# Fitting a nanobody to a WYL domain-containing protein

How can a binder cover exposed hydrophobic side chains while accommodating the charges and backbone groups around them? That is the problem at this site on a WYL domain-containing protein, where helices, strands and loops form one surface. Every structure and binding effect here is a computational prediction, with no experimental measurement behind it.

Target sequence: MHNNAESEPPVERKFIEGIARKLLMEAVYNGEKMVLAPHQLFTRNDALFVSALNTTRNWRSPEERRVGHFKLQGLSNVALTEQSFEPLPTFDDSPAREGDKQLFSV

Starting nanobody: QVQLVESGGGVVQPGRSLRLSCAASGFPISDFMTGWYRQAPGKQRELVASIFNGPGFTNYADSVKGRFTISRDNSKNTMYLQMNSLKPEDTAVYYCAKFDFRGGRITRYWGQGTQVTVSS

Numbering runs sequentially along each chain, without an antibody scheme. Edited residues always belong to the binder, whose three recognition loops are CDR1, CDR2 and CDR3.

## Round 1: Isoleucine in place of Phe57

What happens when a branched side chain replaces this CDR2 ring?

Result: Predicted affinity decreases sharply. Phe57 rests against the target's helical Glu17, Ala20 and Arg21. Isoleucine may fit there poorly, but the variant cannot be placed reliably.

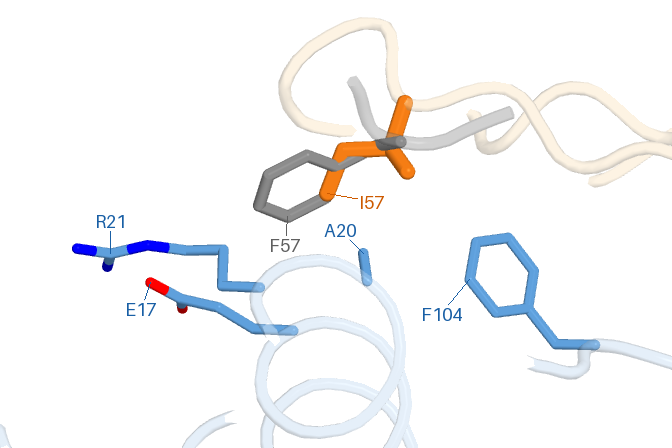
Isoleucine (orange) in place of Phe57 (gray), with target Glu17, Ala20, Arg21 and Phe104 in blue. Each close-up shows one of several predicted models, with close polar atoms joined by dashes; some don't hold up in repeat predictions, and the text doesn't count them.

## Round 2: Isoleucine in place of Phe101, histidine in place of Arg105

How does CDR3 respond to two smaller side chains?

Result: The predicted effect is strongly negative. Phe101 contacts target Glu12, Ile16, Leu48 and Leu103, while Arg105 meets target Asp46 and hydrogen-bonds to the Asn45 backbone. No dependable pose emerges, and either edit could be responsible.

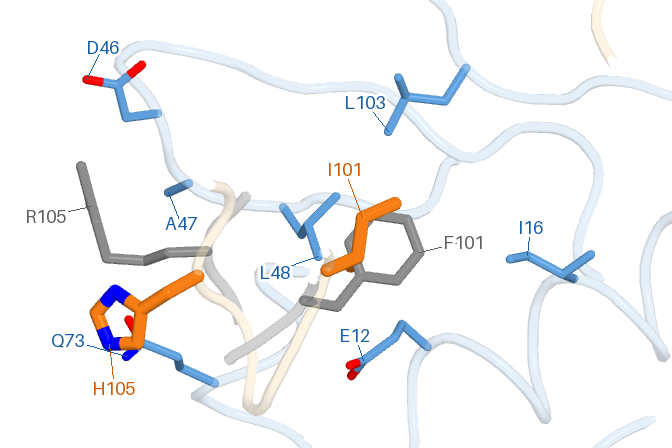
Isoleucine in place of Phe101 and histidine in place of Arg105, with target Glu12, Ile16, Asp46 and Leu48.

## Round 3: Glutamine in place of Phe52, valine in place of Gly104

What follows from making CDR2 more polar and CDR3 more hydrophobic?

Result: The modelled interaction gets much weaker. Phe52 lies against target Arg13 and Ile16, and the Gly104 backbone hydrogen-bonds to target Glu12 and Leu48. The new arrangement is uncertain, as is each edit's share.

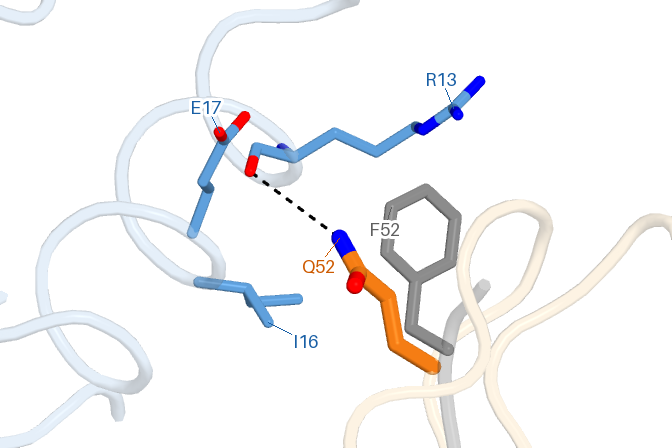
Glutamine in place of Phe52, with target Arg13, Ile16 and Glu17.

## Round 4: Asparagine in place of Gly104

How does an amide fare at this CDR3 position?

Result: It is predicted to be very harmful. Glycine pairs backbone to backbone with target Leu48. Asparagine yields no trustworthy pose, perhaps because a polar group suits these surroundings poorly.

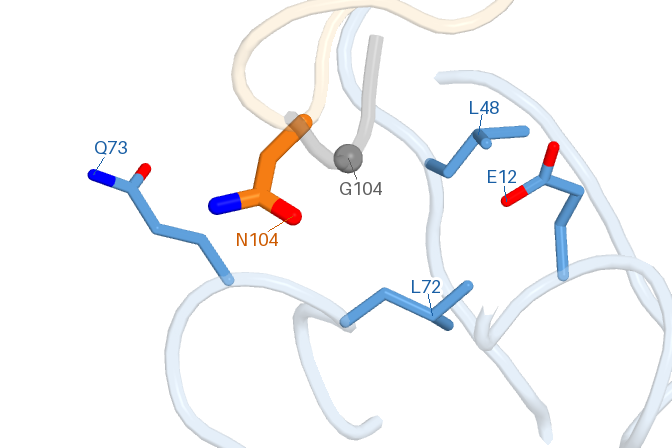
Asparagine in place of Gly104, with target Glu12, Leu48, Leu72 and Gln73.

## Round 5: Isoleucine in place of Gly56

What does added hydrophobic bulk do in CDR2?

Result: Predicted affinity decreases. Glycine grazes target Ala20, isoleucine also brushes Arg21, and binder Met33 gains contact with target Leu103. These contacts do not explain the decline.

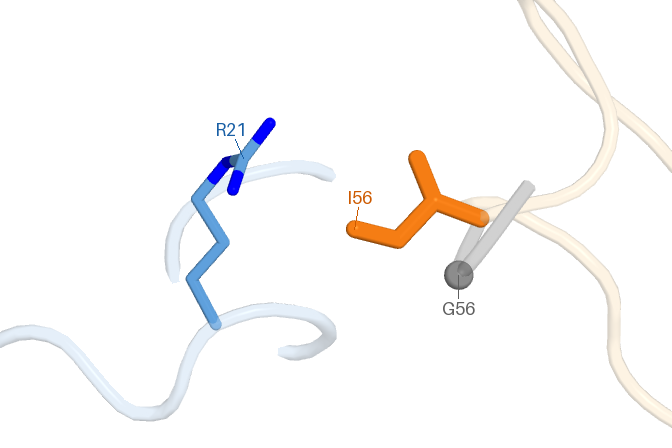
Isoleucine in place of Gly56, with target Arg21.

## Round 6: Tyrosine in place of Ser50, threonine in place of Arg108

What if CDR2 gains a ring while CDR3 loses a charge?

Result: The pair has a large negative predicted effect. Ser50 hydrogen-bonds to the backbone of target Leu103, and Arg108 forms a salt bridge with target Asp46. Tyrosine may crowd the strand, but the pose is unresolved and neither edit is isolated.

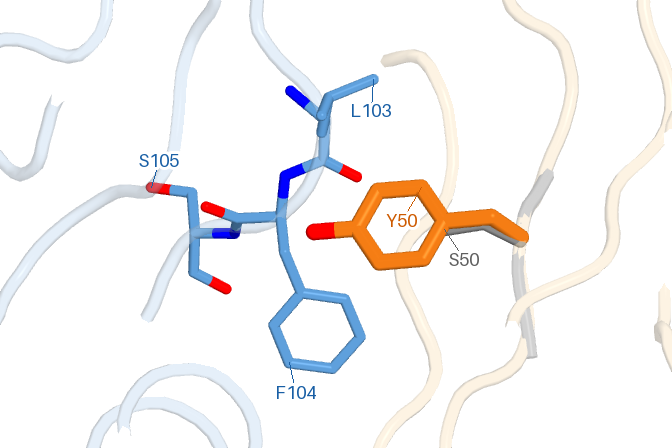
Tyrosine in place of Ser50, overlaid on the earlier design's pose, with target Leu103, Phe104 and Ser105.

## Round 7: Isoleucine in place of Phe57, valine in place of Ile106

How does the first edit fare alongside a shorter CDR3 side chain?

Result: The modelled interaction gets weaker. Phe57 covers a target helix, and Ile106 contacts target Thr43, Asp46 and Leu103. The loss is smaller than with Ile57 alone, so valine may compensate, though neither variant has a reliable pose.

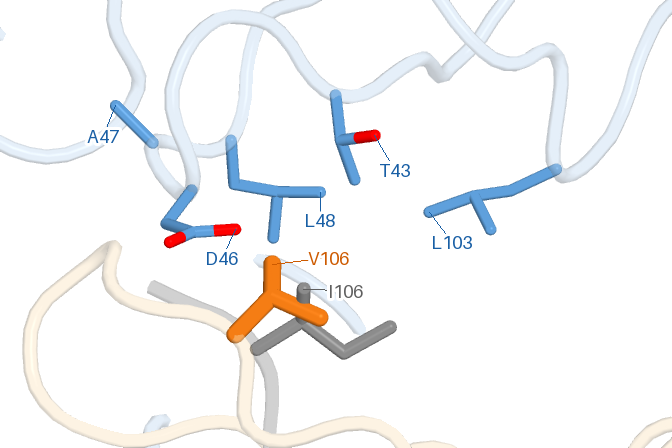
Valine in place of Ile106, with target Thr43, Asp46, Leu48 and Leu103.

## Round 8: Leucine in place of Phe57

Does different branching matter at this CDR2 position?

Result: Predicted affinity again decreases steeply. No convincing pose is found, suggesting that leucine also substitutes poorly for the ring against target Glu17, Ala20 and Arg21.

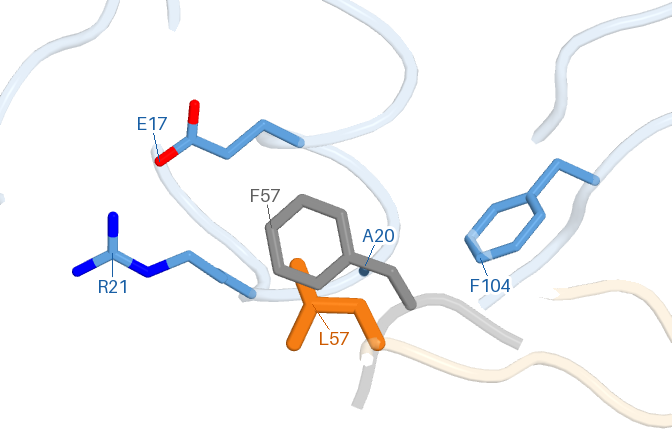
Leucine in place of Phe57, with target Glu17, Ala20, Arg21 and Phe104.

## Round 9: Glutamate in place of Met33

What does an extra negative charge do in CDR1?

Result: The edit is predicted to be severely harmful. Met33 sits against target Phe104. Glutamate's placement is uncertain, but burying a carboxylate beside that ring would probably be costly.

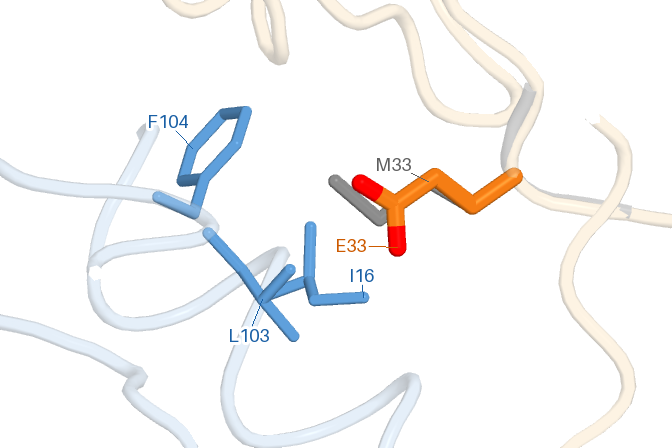
Glutamate in place of Met33, overlaid on the earlier design's pose, with target Ile16, Leu103 and Phe104.

## Round 10: Threonine in place of Phe101

How does a small polar residue compare with this CDR3 ring?

Result: The modelled interaction gets far weaker. The variant has no well-defined pose, and threonine is probably too small to span target Ile16, Leu48 and Leu103 as phenylalanine does. The starting nanobody remains the best design so far.

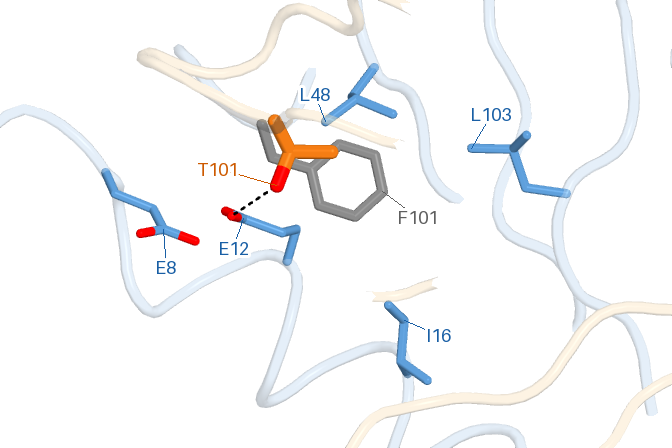
Threonine in place of Phe101, with target Glu12, Ile16, Leu48 and Leu103.

## Round 11: Phenylalanine in place of Arg108

What comes of trading a CDR3 charge for a ring?

Result: Predicted affinity increases greatly, making this the best design so far and the basis for further edits. The salt bridge to target Asp46 gives way to packing against Thr43, Lys101 and Leu103. Covering their nonpolar portions plausibly outweighs the charge pair.

Elsewhere, binder Met33 reaches target Ile16, binder Gln44 meets target Glu98, and binder Tyr37 hydrogen-bonds to the target's Gln102 backbone. Binder Gly104 loses its bond to target Glu12.

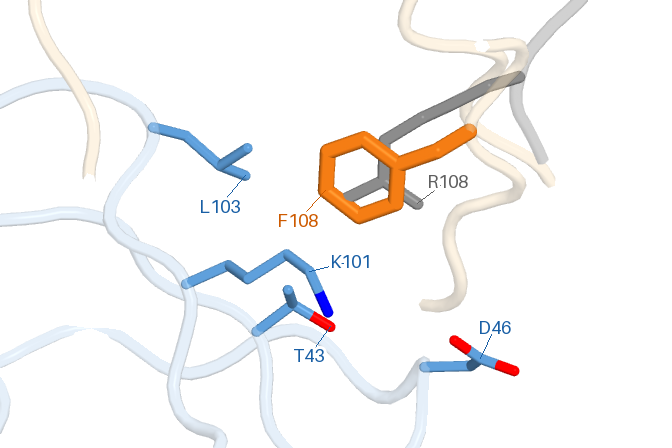
Phenylalanine in place of Arg108, with target Thr43, Asp46, Lys101 and Leu103.

## Round 12: Threonine in place of Ser50, glutamate in place of Ile106

What do an extra CDR2 methyl group and a CDR3 acid do together?

Result: Their predicted effect is strongly negative. Ser50 bonds to target Leu103, while Ile106 lies among target Thr43, Asp46, Leu48 and Leu103. Asp46 could repel glutamate, but paired edits and an uncertain pose leave the cause open.

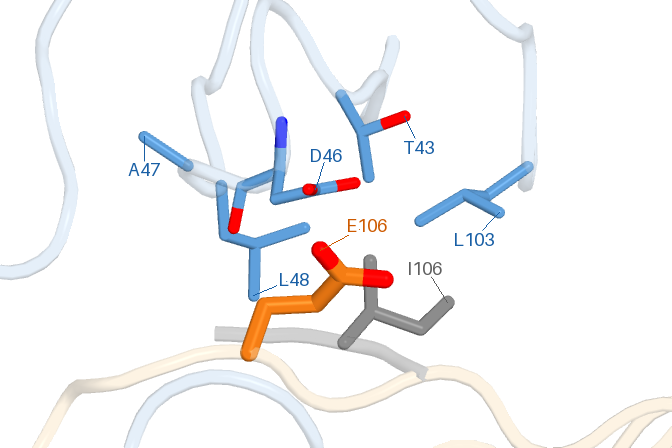
Glutamate in place of Ile106, with target Thr43, Asp46, Leu48 and Leu103.

## Round 13: Serine in place of Thr58

Does removing a methyl group from CDR2 matter?

Result: The edit is predicted to be harmless, but brings no gain and is not kept. Both residues only skim target Phe104.

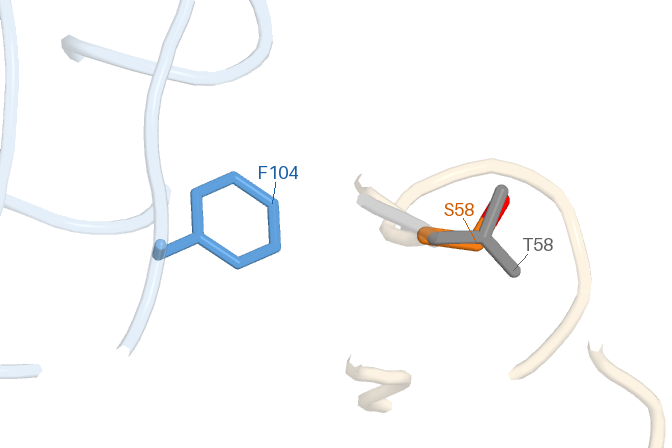
Serine in place of Thr58, with target Phe104.

## Round 14: Isoleucine in place of both Ser50 and Phe101

How does isoleucine suit these CDR2 and CDR3 positions?

Result: There is a large decrease in predicted affinity. Ile50 touches target Leu103 without serine's hydrogen bond, and Ile101 keeps target Glu12 and Leu48 but loses Ile16 and Leu103. Binder Leu47 also loses target Leu103. A new bond from binder Asn59 to target Gln102 apparently cannot compensate.

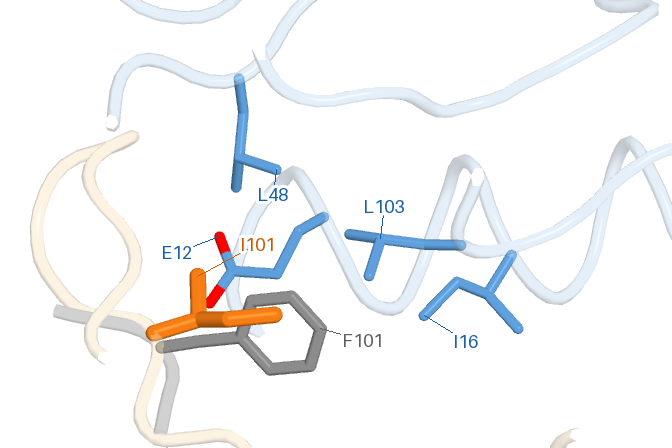
Isoleucine in place of Phe101, with target Glu12, Ile16, Leu48 and Leu103.

## Round 15: Threonine in place of Asn59, arginine in place of Phe101

What happens when a polar CDR2 swap accompanies a new CDR3 charge?

Result: The modelled interaction gets much weaker. Thr59 preserves the hydrogen bond to the target's Ser105 backbone. Arg101 forms a salt bridge with target Glu12 but gives up Ile16, Leu48 and Leu103, probably the costlier change.

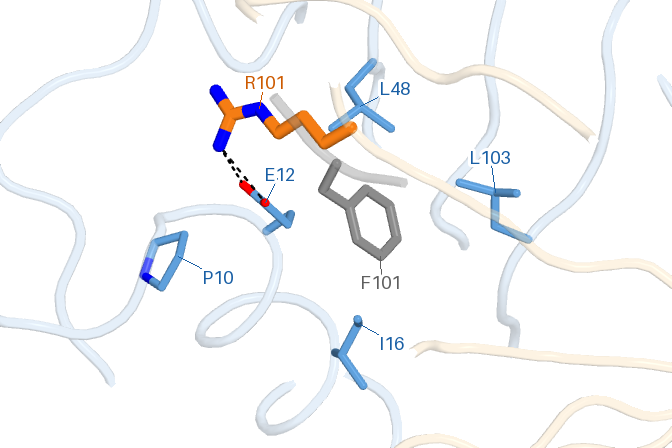
Arginine in place of Phe101, with target Glu12, Ile16, Leu48 and Leu103.

## Round 16: Methionine in place of Ser50

How does a flexible nonpolar chain compare with this CDR2 hydroxyl?

Result: Methionine is predicted to be very harmful. It contacts target Leu103 but loses the backbone hydrogen bond. Binder Met33 parts from target Phe104, and binder Asp62 from target Asp93, suggesting that the bulk disturbs the wider fit.

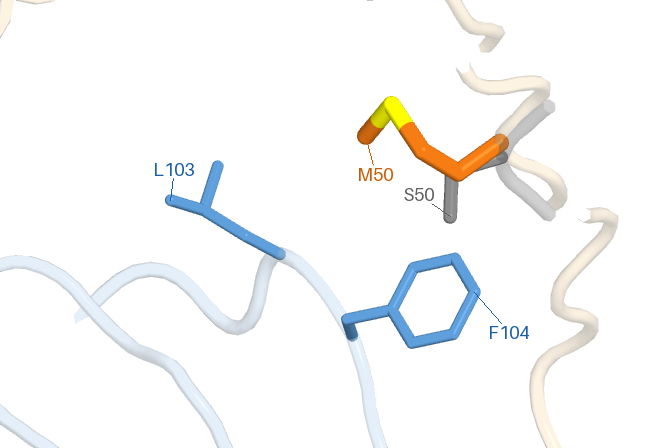
Methionine in place of Ser50, with target Leu103 and Phe104.

## Round 17: Proline in place of Phe57

What does a compact, rigid residue do here in CDR2?

Result: Predicted affinity is essentially unchanged, and the edit is not kept. Proline retains target Ala20 and Phe104 while losing Glu17 and Arg21, and binder Lys65 gains a bond to the target's Val106 backbone. Proline's shape, or support from binder Phe108, may explain the contrast with isoleucine and leucine.

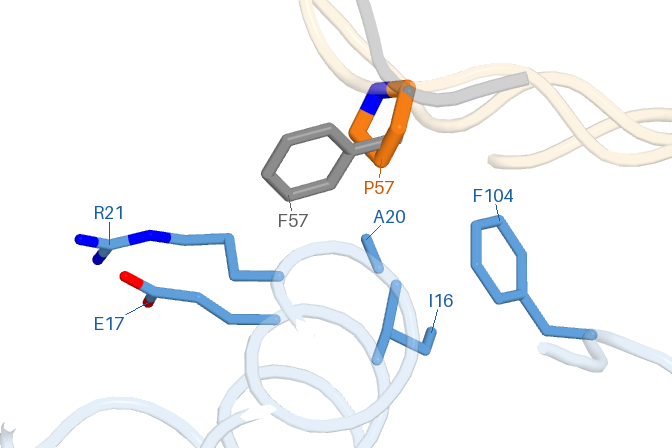
Proline in place of Phe57, with target Glu17, Ala20, Arg21 and Phe104.

## Round 18: Leucine in place of Gly104, valine in place of Ile106

What if one CDR3 residue grows while another shrinks?

Result: The pair is predicted to be helpful and gives a new best design so far. Leu104 keeps the backbone bond to target Leu48 and adds packing against Leu72 and Gln73. Val106 retains target Thr43, Leu48 and the Asp46 backbone bond, but loses Leu103.

Binder Lys65 also bonds to the target's Val106 backbone, while binder Phe101 loses target Ile16. Leucine's added coverage may drive the gain, but neither edit is tested alone.

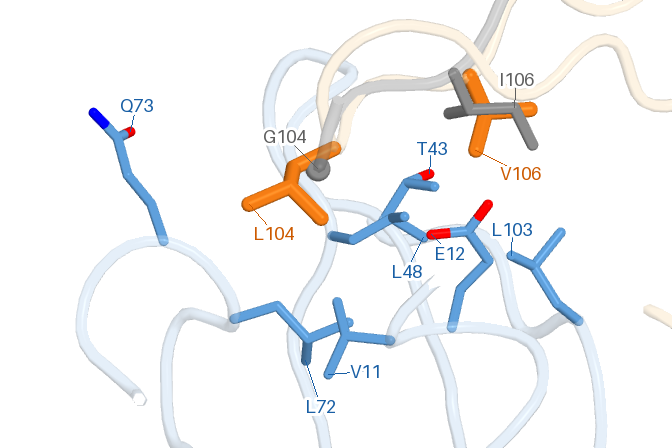
Leucine in place of Gly104 and valine in place of Ile106, with target Thr43, Leu48, Leu72 and Gln73.

## Round 19: Isoleucine in place of Thr58

Does making this CDR2 position hydrophobic matter?

Result: The predicted effect is neutral, so threonine stays. Either side chain only brushes target Phe104, and a new contact between binder Gln44 and target Pro95 brings no evident benefit.

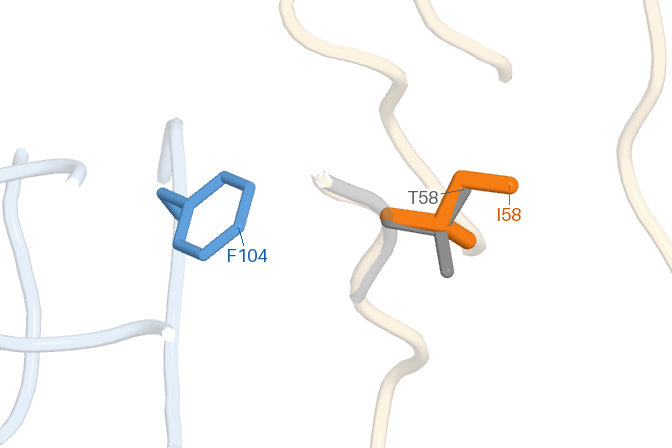
Isoleucine in place of Thr58, with target Phe104.

## What this target wants from a binder

The best design overall has leucine in place of Gly104, valine in place of Ile106 and phenylalanine in place of Arg108. Its predicted affinity is far above that of the start, and its interface is modelled with confidence.

Final nanobody: QVQLVESGGGVVQPGRSLRLSCAASGFPISDFMTGWYRQAPGKQRELVASIFNGPGFTNYADSVKGRFTISRDNSKNTMYLQMNSLKPEDTAVYYCAKFDFRGLRVTFYWGQGTQVTVSS

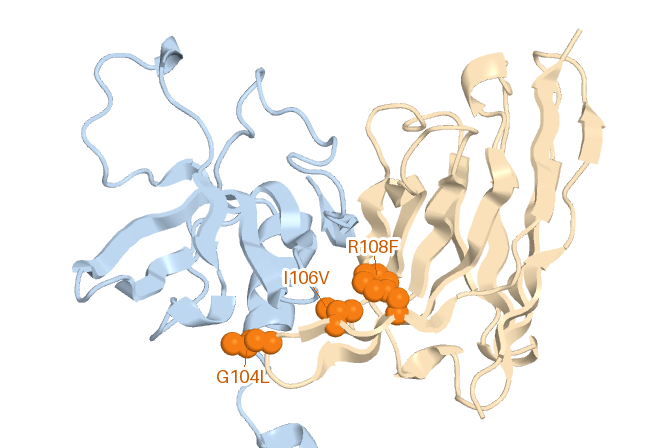
The final complex, with the target pale blue, the binder pale orange and the side chains that differ from the start as orange spheres.

The predictions favor nonpolar coverage around target Leu48 and Leu103. The clearest gain comes from binder Phe108, even at the cost of a salt bridge. Binder Phe101 and Met33 appear worth keeping, since every variant lacking either fares much worse. Binder Leu104 and Val106 are favored as a pair, extending coverage to target Leu72 and Gln73 while preserving backbone bonds to Leu48 and Asp46.

In CDR2, the predictions favor a small hydrogen-bonding serine at position 50. Position 57 takes phenylalanine, or proline when Phe108 is present, and position 58 tolerates both alternatives tried. Phe52 covers a target helix, although it is never edited alone.

They disfavor an acid at binder position 33, bulk at 50, isoleucine at 56 and asparagine at 104, as well as isoleucine or leucine at 57 in the starting design. They give no support for trading hydrophobic packing for a charge pair at this site.